Nanobody design against a Rhizobiaceae DUF6894 domain-containing protein

The nanobody covered an acidic surface of this DUF6894 domain-containing protein from Rhizobiaceae: a glutamate-rich helix, the neighboring strands and a loop with exposed hydrophobic side chains. All structures and binding outcomes here were predicted, and none was measured.

Target sequence: MARYYFNLHDGEDIPDTIGSEHDDIASVREEAVESIAERLRGRLLEKQDVSAWLMNVTNDAGLTVLVVSFSASVQIIPDTPSRSH

Starting nanobody: QVQLVESGGALVQPGGSLRLSCAASGFTSRIRTMRWYRQAPGKEREWVAAIGLRSGGKTYEDSVKGRFTISRDDARNTVYLQMNSLKPEDTAVYYCAAADKPSIFREVSPEDYDHWGQGTQVTVSS

Predicted complex (target, then binder):
Amino acid sequence: MARYYFNLHDGEDIPDTIGSEHDDIASVREEAVESIAERLRGRLLEKQDVSAWLMNVTNDAGLTVLVVSFSASVQIIPDTPSRSH
Amino acid sequence: QVQLVESGGALVQPGGSLRLSCAASGFTSRIRTMRWYRQAPGKEREWVAAIGLRSGGKTYEDSVKGRFTISRDDARNTVYLQMNSLKPEDTAVYYCAAADKPSIFREVSPEDYDHWGQGTQVTVSS
């Protein structure tokens, strides 16, 4: 059982000052992925453009043990055809 | 609707142990996080411990770390708080709370929780 900190960057730095205890890296990964997924759901209705998110999980020594990144690109295809000559 | 029922509160001597239970019933499939809070007379409700029901991740308030252990029974939608080395300052009504959000390290405010139990009294006194 070790303590990990789930620091989020979604355009701003949102540090985890509390941390949580996990038995193994699989548990850490599941927590990180679930947290990003929940935050993405909350943000989709607020933003229209591409976002890139990073969660940097560190141990007690400040060493990175896991990084989760998510990027999505949206391109709206215009009605105006491109010129081809 | 989700219902949470706490049990196991009692009068114990300093240094004693207790195990609290929080049983969830009703429509529980959306619950992701369960947390224990406590409220002493005349004080604000404070968080104690939390567990992520999918990840199994656990977090503790500093004053209980090493003395209290949160756990769950996968088969019963029940979360436990094992309390050892109890002190008079642990005297409070203990509440369990549940949320459908999967974050155990960011939602410490009571207003982030959707479901609450009625509380169980723990008294640590000679």

Residues are numbered sequentially along each chain, not by an antibody scheme. In the starting nanobody, the first working design, CDR2 paired its backbone with target Glu21 and reached the helix, while CDR3 lay against target Phe6, Asp16 and the helix from Glu31 to Glu38.

1. Lys58Pro + Ser103Phe + Phe105Leu + Val108Pro was expected to reduce affinity sharply. Binder Lys58 had shared a backbone hydrogen bond with target Glu21, and Phe105 had rested against target Phe6, Asp16, Glu31 and Ser35. The mutant could not be placed reliably. Proline lacks an amide hydrogen and may have broken the backbone pairing.

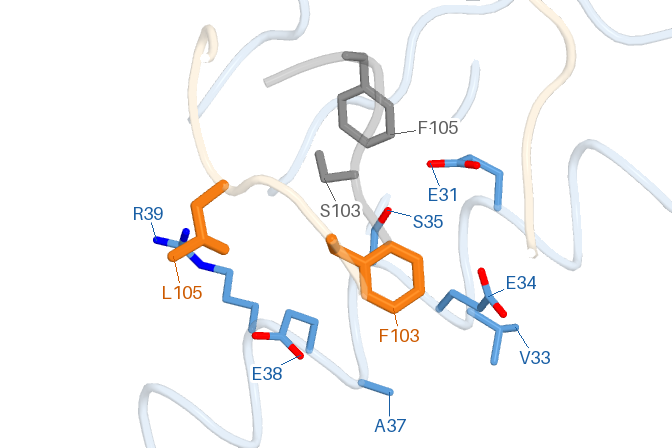
Phe105Leu and Ser103Phe overlaid on the earlier pose near target Glu31, Ser35 and Glu38, with old side chains gray, new ones orange and target residues blue. The close-ups each come from a single predicted structure, whose polar contacts are dashed; only those that persist from model to model count as bonds in the text.

2. Gly56Leu + Gly57Phe + Ser103Asp + Ile104Val came out far behind in the prediction. The binder's two glycines had grazed target Glu21 and Ser27, and its Ser103 and Ile104 had lain by target Glu31. No dependable binding mode emerged; bulk in the CDR2 turn or added negative charge could have been responsible.

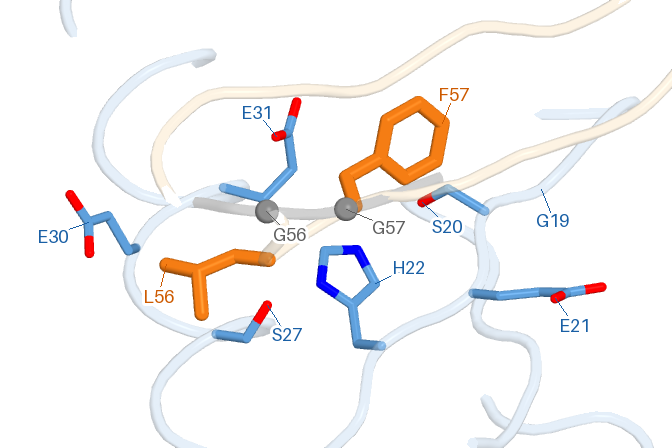
Gly56Leu and Gly57Phe overlaid on the earlier pose near target Glu21, His22 and Ser27.

3. Lys58Arg + Ser103Gly + Ile104His + Glu107Tyr was expected to enhance affinity greatly and became the working design. Binder Arg58 kept the backbone pairing with target Glu21 and added a salt bridge to target Asp23. Where isoleucine had only leaned on target Glu31, His104 hydrogen-bonded to both it and target Ser20. Binder Gly103 made slight contact and Tyr107 nothing steady, though removing a glutamate may have eased repulsion. The new polar contacts plausibly helped, but no mutation was tested alone.

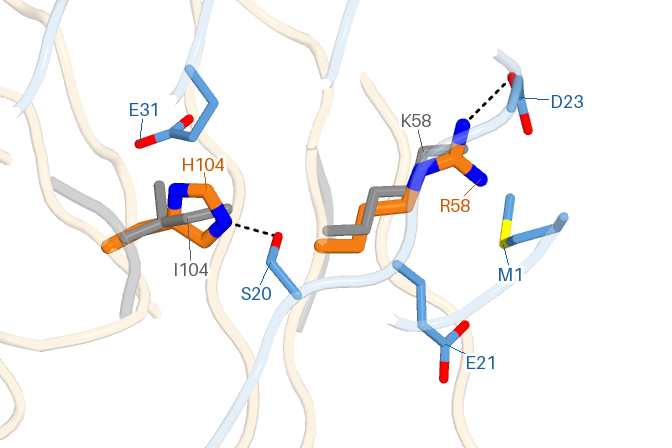
Ile104His and Lys58Arg with target Ser20, Glu21, Asp23 and Glu31.

4. Arg32Leu + Ser55Met + Gly56Glu + Gly103Pro was predicted to destabilize the complex severely. The mutations removed the side chains behind a CDR1 salt bridge to target Glu34 and a CDR2 hydrogen bond to target Glu31, and put an acid near target Glu21. Any of these might explain why the mutant found no convincing placement.

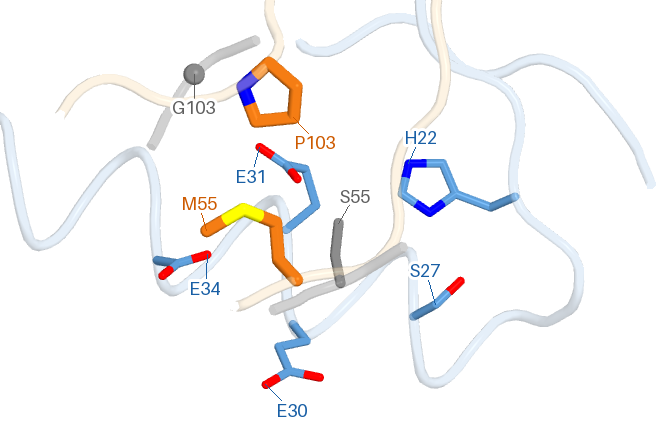
Ser55Met and Gly103Pro overlaid on the earlier pose near target Ser27, Glu31 and Glu34.

5. Gly57Ser + Arg58Ile + Thr59Trp + Phe105Lys was expected to be a much weaker binder. Its position on the target was unresolved. Isoleucine could not replace the salt bridge to target Asp23, tryptophan may have been too large where threonine had bonded to the backbone of target Gly19, and lysine removed the ring beside target Phe6.

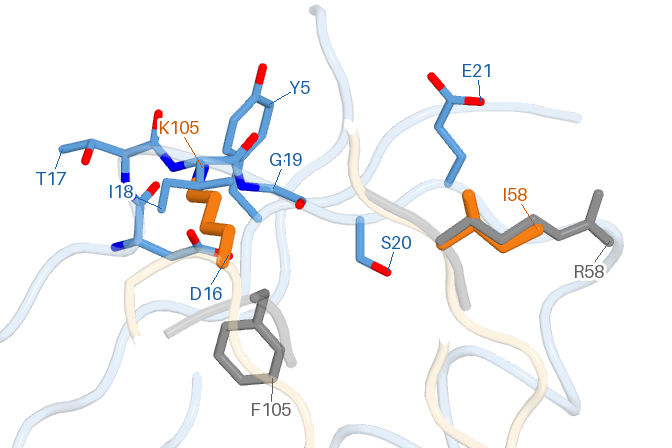
Phe105Lys and Arg58Ile overlaid on the earlier pose near target Asp16, Ser20 and Glu21.

6. Arg54Lys + Arg58Asn + Lys101Ser + Phe105Met fell far behind in the prediction. The binder's two arginines had formed salt bridges with target Glu30 and Asp23, and its Lys101 had rested on target Glu38. With no trustworthy model of the new contacts, the loss of positive charge was only a possible cause.

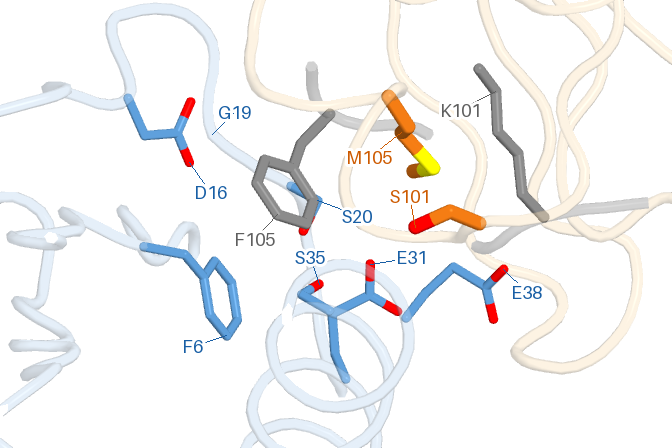
Phe105Met and Lys101Ser with target Phe6, Glu31 and Glu38.

7. For Arg58Pro + His104Ile + Phe105Leu + Val108Pro, predicted affinity dropped steeply. The mutant gave up the side chains that had bonded to target Asp23, Ser20 and Glu31, and it did not dock convincingly. As in mutant 1, proline at binder position 58 may also have disrupted the backbone pairing.

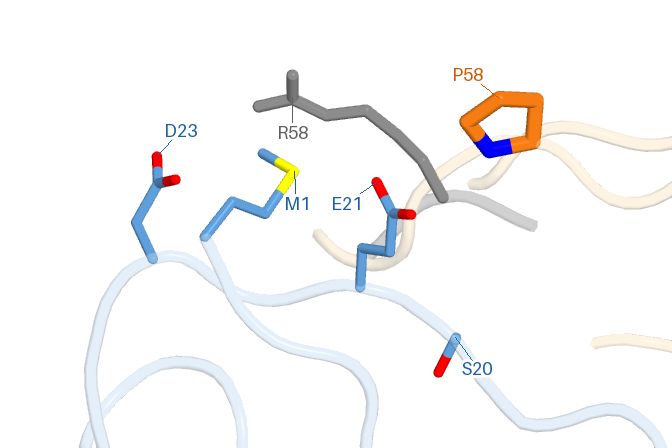
Arg58Pro with target Met1, Ser20, Glu21 and Asp23.

8. Ser55Lys + Arg58Tyr + Pro102Glu + Arg106Tyr was predicted to destabilize the complex greatly. Binder Pro102 had sat against target Glu34 and Glu38, where another glutamate would probably be repelled. Bonds to target Glu31, Asp23 and the Phe6 backbone were also at stake, but the model was too uncertain to separate these effects.

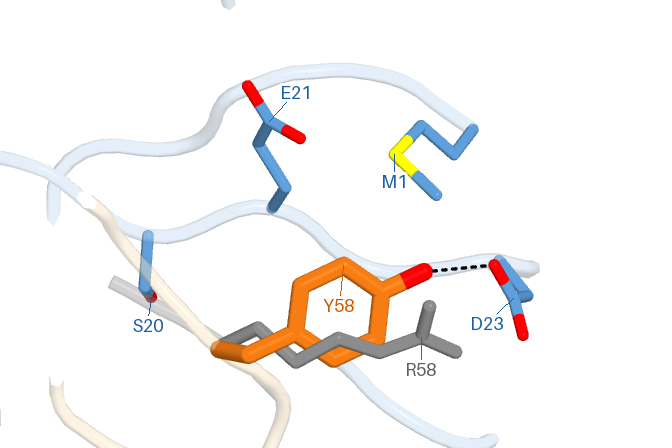
Arg58Tyr with target Met1, Ser20, Glu21 and Asp23.

9. Arg32Gly + Gly57Ser + Phe105His + Arg106Ile was expected to bind far more weakly. Binder Arg32 had paired with target Glu34, and Arg106 had bonded to the backbone of target Phe6. No reliable complex emerged, perhaps because losing two positive charges suited this acidic surface poorly.

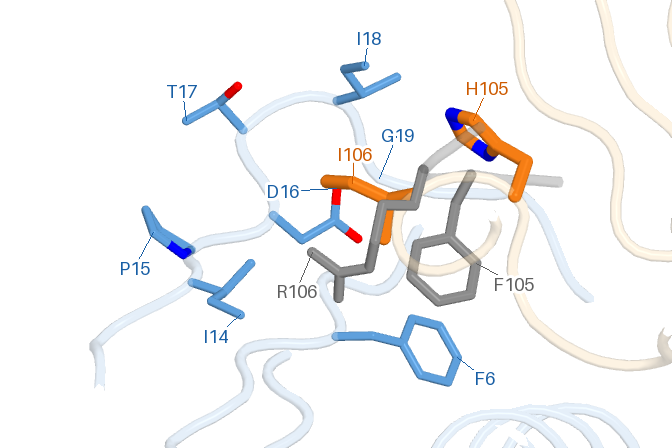
Phe105His and Arg106Ile with target Phe6, Asp16 and Ile18.

10. Arg54Lys + Gly56Arg + Thr59Asn + Pro102Gln came out far behind in the prediction. Binder Arg56 gained a salt bridge to target Asp24, and Asn59 and Gln102 added hydrogen bonds to target Arg3 and Glu38. However, Lys54 lost arginine's salt bridge to target Glu30, and binder His104 lost its bonds to target Ser20 and Glu31. The new contacts apparently did not compensate.

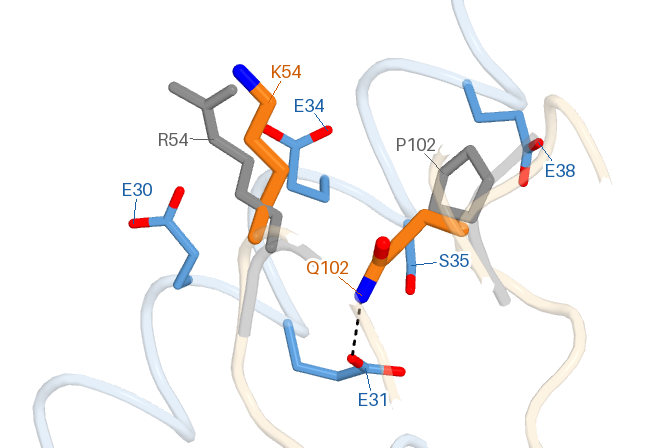
Pro102Gln and Arg54Lys with target Glu30, Glu34 and Glu38.

11. Arg54Tyr + Arg58Ser + Pro102Phe + Val108Tyr was expected to reduce affinity heavily. Both CDR2 arginines that had bridged to target Glu30 and Asp23 were gone, and a large ring replaced the compact proline against the target helix. Lost charge and crowding were plausible causes, although the mutant's placement remained uncertain.

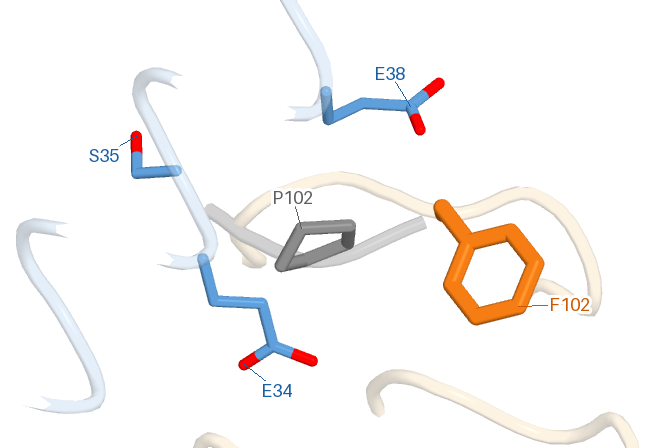
Pro102Phe overlaid on the earlier pose near target Glu34, Ser35 and Glu38.

12. Gly52Asn + Arg106Lys + Val108Leu + Pro110Glu was predicted to stabilize the complex and became the working design. Binder Asn52 hydrogen-bonded to target Glu34, where glycine had made no lasting contact, and the binder's Gly103 backbone bonded to the same residue. Lys106 traded arginine's bond to target Phe6 for packing against target Asp16 and Ile18. Binder Leu108 and Glu110 made no steady contact. Better engagement of target Glu34 may have contributed, but the mutations were not separated.

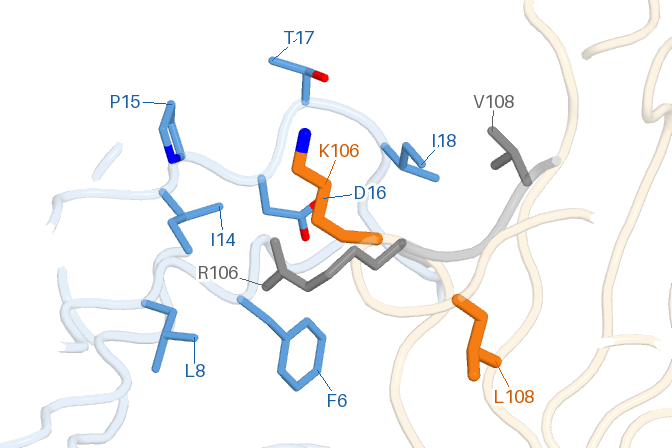
Arg106Lys and Val108Leu with target Phe6, Asp16 and Ile18.

13. Arg54Gln + Thr59Met + Pro102Asn + Lys106Leu was expected to be a much weaker binder. Gln54 lost the salt bridge to target Glu30, while Met59 still lay against target Ile18 and Ser20 but no longer bonded to the target's Gly19 backbone. Binder Asn102 and Leu106 only brushed the surface, suggesting that several losses had added up.

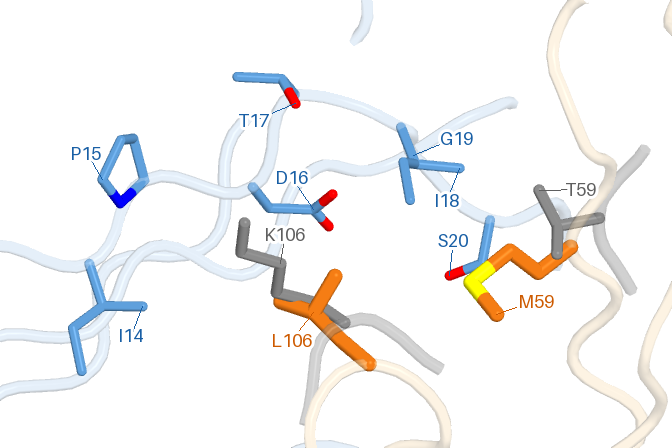
Lys106Leu and Thr59Met with target Asp16, Ile18, Gly19 and Ser20.

14. With Asn52Lys + Arg58Met + Thr59Tyr + Tyr107Leu, the complex was predicted to be far less stable. In the working design, binder Tyr107 had hydrogen-bonded to the backbone of target Phe6 and Leu8 and nestled against target Leu8 and Met55. Leucine lacked its reach and hydroxyl, and the other mutations replaced partners of target Glu34, Asp23 and Gly19. No credible arrangement showed which mattered most.

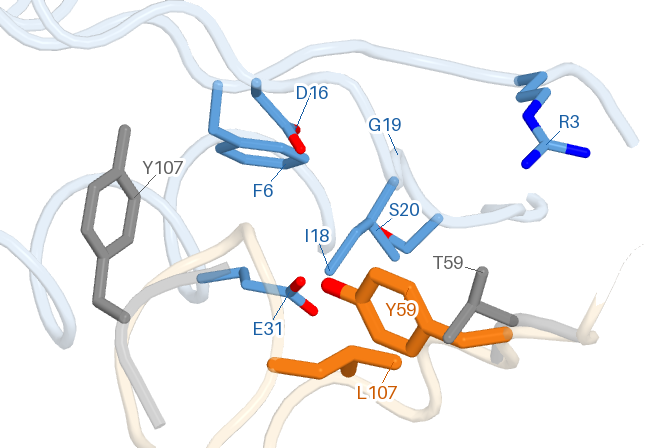
Tyr107Leu and Thr59Tyr overlaid on the earlier pose near target Phe6, Ile18 and Gly19.

15. Arg58Lys + His104Leu + Lys106Arg + Tyr107Glu finished far behind in the prediction. Binder Arg106 formed salt bridges with target Asp16 and Glu31, as did Glu107 with target Arg39. Yet Lys58 no longer bridged to target Asp23, Leu104 lost histidine's bonds to target Asp16 and Glu31, and the tyrosine contacts and the bridge to target Glu30 disappeared. New ion pairs seemed a poor substitute for that network.

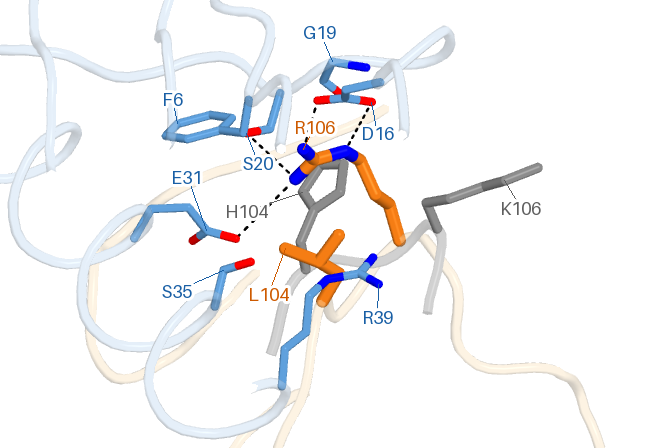
Lys106Arg and His104Leu near target Asp16, Ser20 and Glu31, with the earlier binder overlaid on the new pose.

16. Arg54Glu + Thr59Gln + Pro102Ser + Lys106Thr was expected to reduce affinity. Binder Glu54 lost the bridge to target Glu30, and Ser102 only skimmed the target helix. Gln59 kept the bond to target Gly19, and Thr106 made one to target Asp16. Those polar contacts might explain why the setback was smaller than in mutant 13, which changed the same positions.

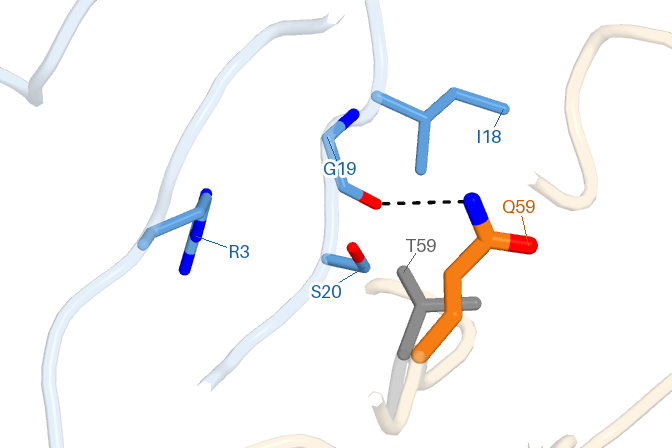
Thr59Gln with target Arg3, Ile18, Gly19 and Ser20.

17. Ser55Ala + Gly57Ala + Gly103Ala + Tyr107Lys was predicted to destabilize the complex markedly. It removed the serine hydroxyl by target Glu31 and the ring against target Leu8 and Met55, and no clear binding mode remained. The binder's glycines may also have allowed loop shapes that alanine disfavors.

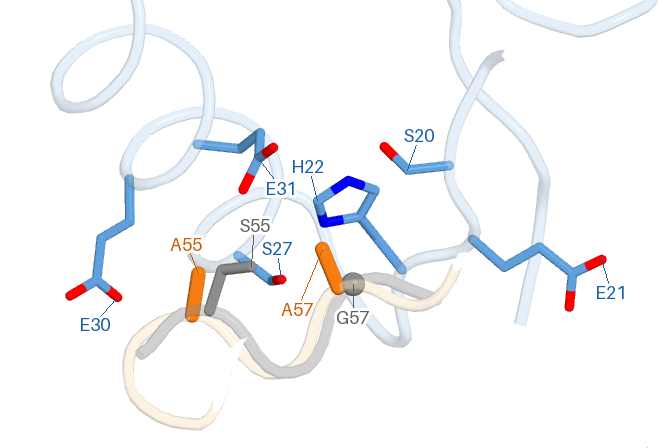
Ser55Ala and Gly57Ala with target Glu21, Ser27 and Glu31.

18. Arg58Lys + Gly103Tyr + His104Ile + Tyr107Glu was expected to bind much more weakly. The nanobody shifted, with its Tyr103 lying against target Ser35 and Glu38, while its Ile104 and Glu107 held none of the histidine and tyrosine contacts. Lys58 again kept the backbone pairing but lacked the bridge to target Asp23, suggesting that charge alone was not enough to form it.

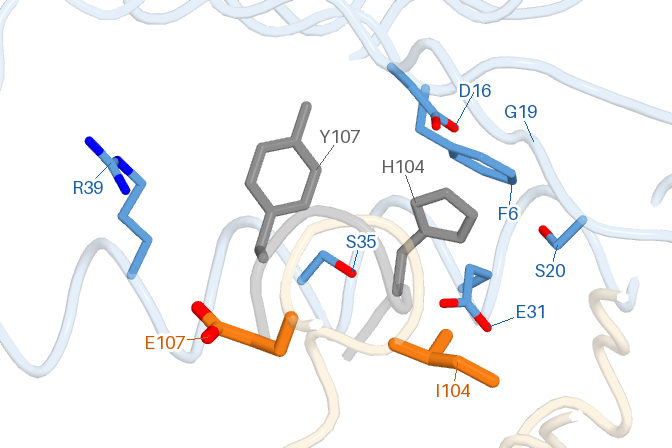
His104Ile and Tyr107Glu with target Phe6, Asp16, Glu31 and Ser35.

The best design was mutant 12, which came out far ahead of the start in the prediction, with a moderately confident interface. It carried Gly52Asn + Lys58Arg + Ser103Gly + Ile104His + Arg106Lys + Glu107Tyr + Val108Leu + Pro110Glu.

Final nanobody: QVQLVESGGALVQPGGSLRLSCAASGFTSRIRTMRWYRQAPGKEREWVAAINLRSGGRTYEDSVKGRFTISRDDARNTVYLQMNSLKPEDTAVYYCAAADKPGHFKYLSEEDYDHWGQGTQVTVSS

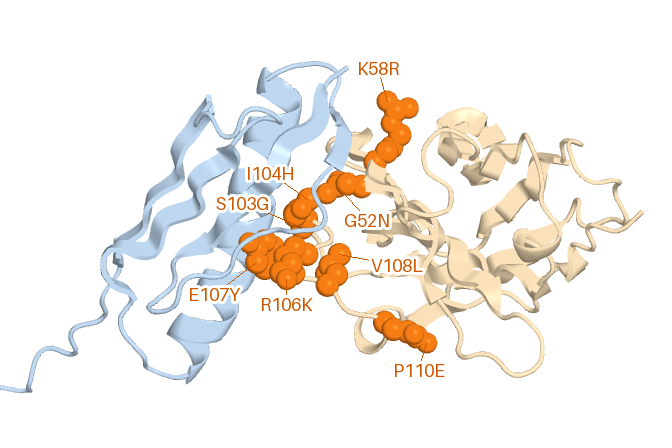
The whole final complex, with the target pale blue, the binder pale orange and side chains that differ from the start as orange spheres.

The predictions favored a binder that met this acidic surface with well-placed positive charges and hydrogen-bond donors. In CDR2, that meant arginines at 54 and 58 for target Glu30 and Asp23, a backbone at 58 free to pair with target Glu21, and small polar side chains at 52, 55 and 59 for target Glu34, Glu31 and Gly19. In CDR3, they favored compact Pro102 and Gly103 against the helix, His104 between target Asp16 and Glu31, Lys106 along target Asp16 and Ile18, and Tyr107 reaching target Leu8 and Met55. Binder Phe105 touched only target Ser20 in the final model, but every mutant that replaced it fell behind.

The predictions disfavored mutants that removed the CDR2 arginines, enlarged the glycines at binder positions 56, 57 and 103, put an aliphatic residue at 104 or placed acids beside target glutamates. New salt bridges did not rescue mutants that lost established contacts. Because mutations always came in groups, each of these preferences remains an inference from combined changes.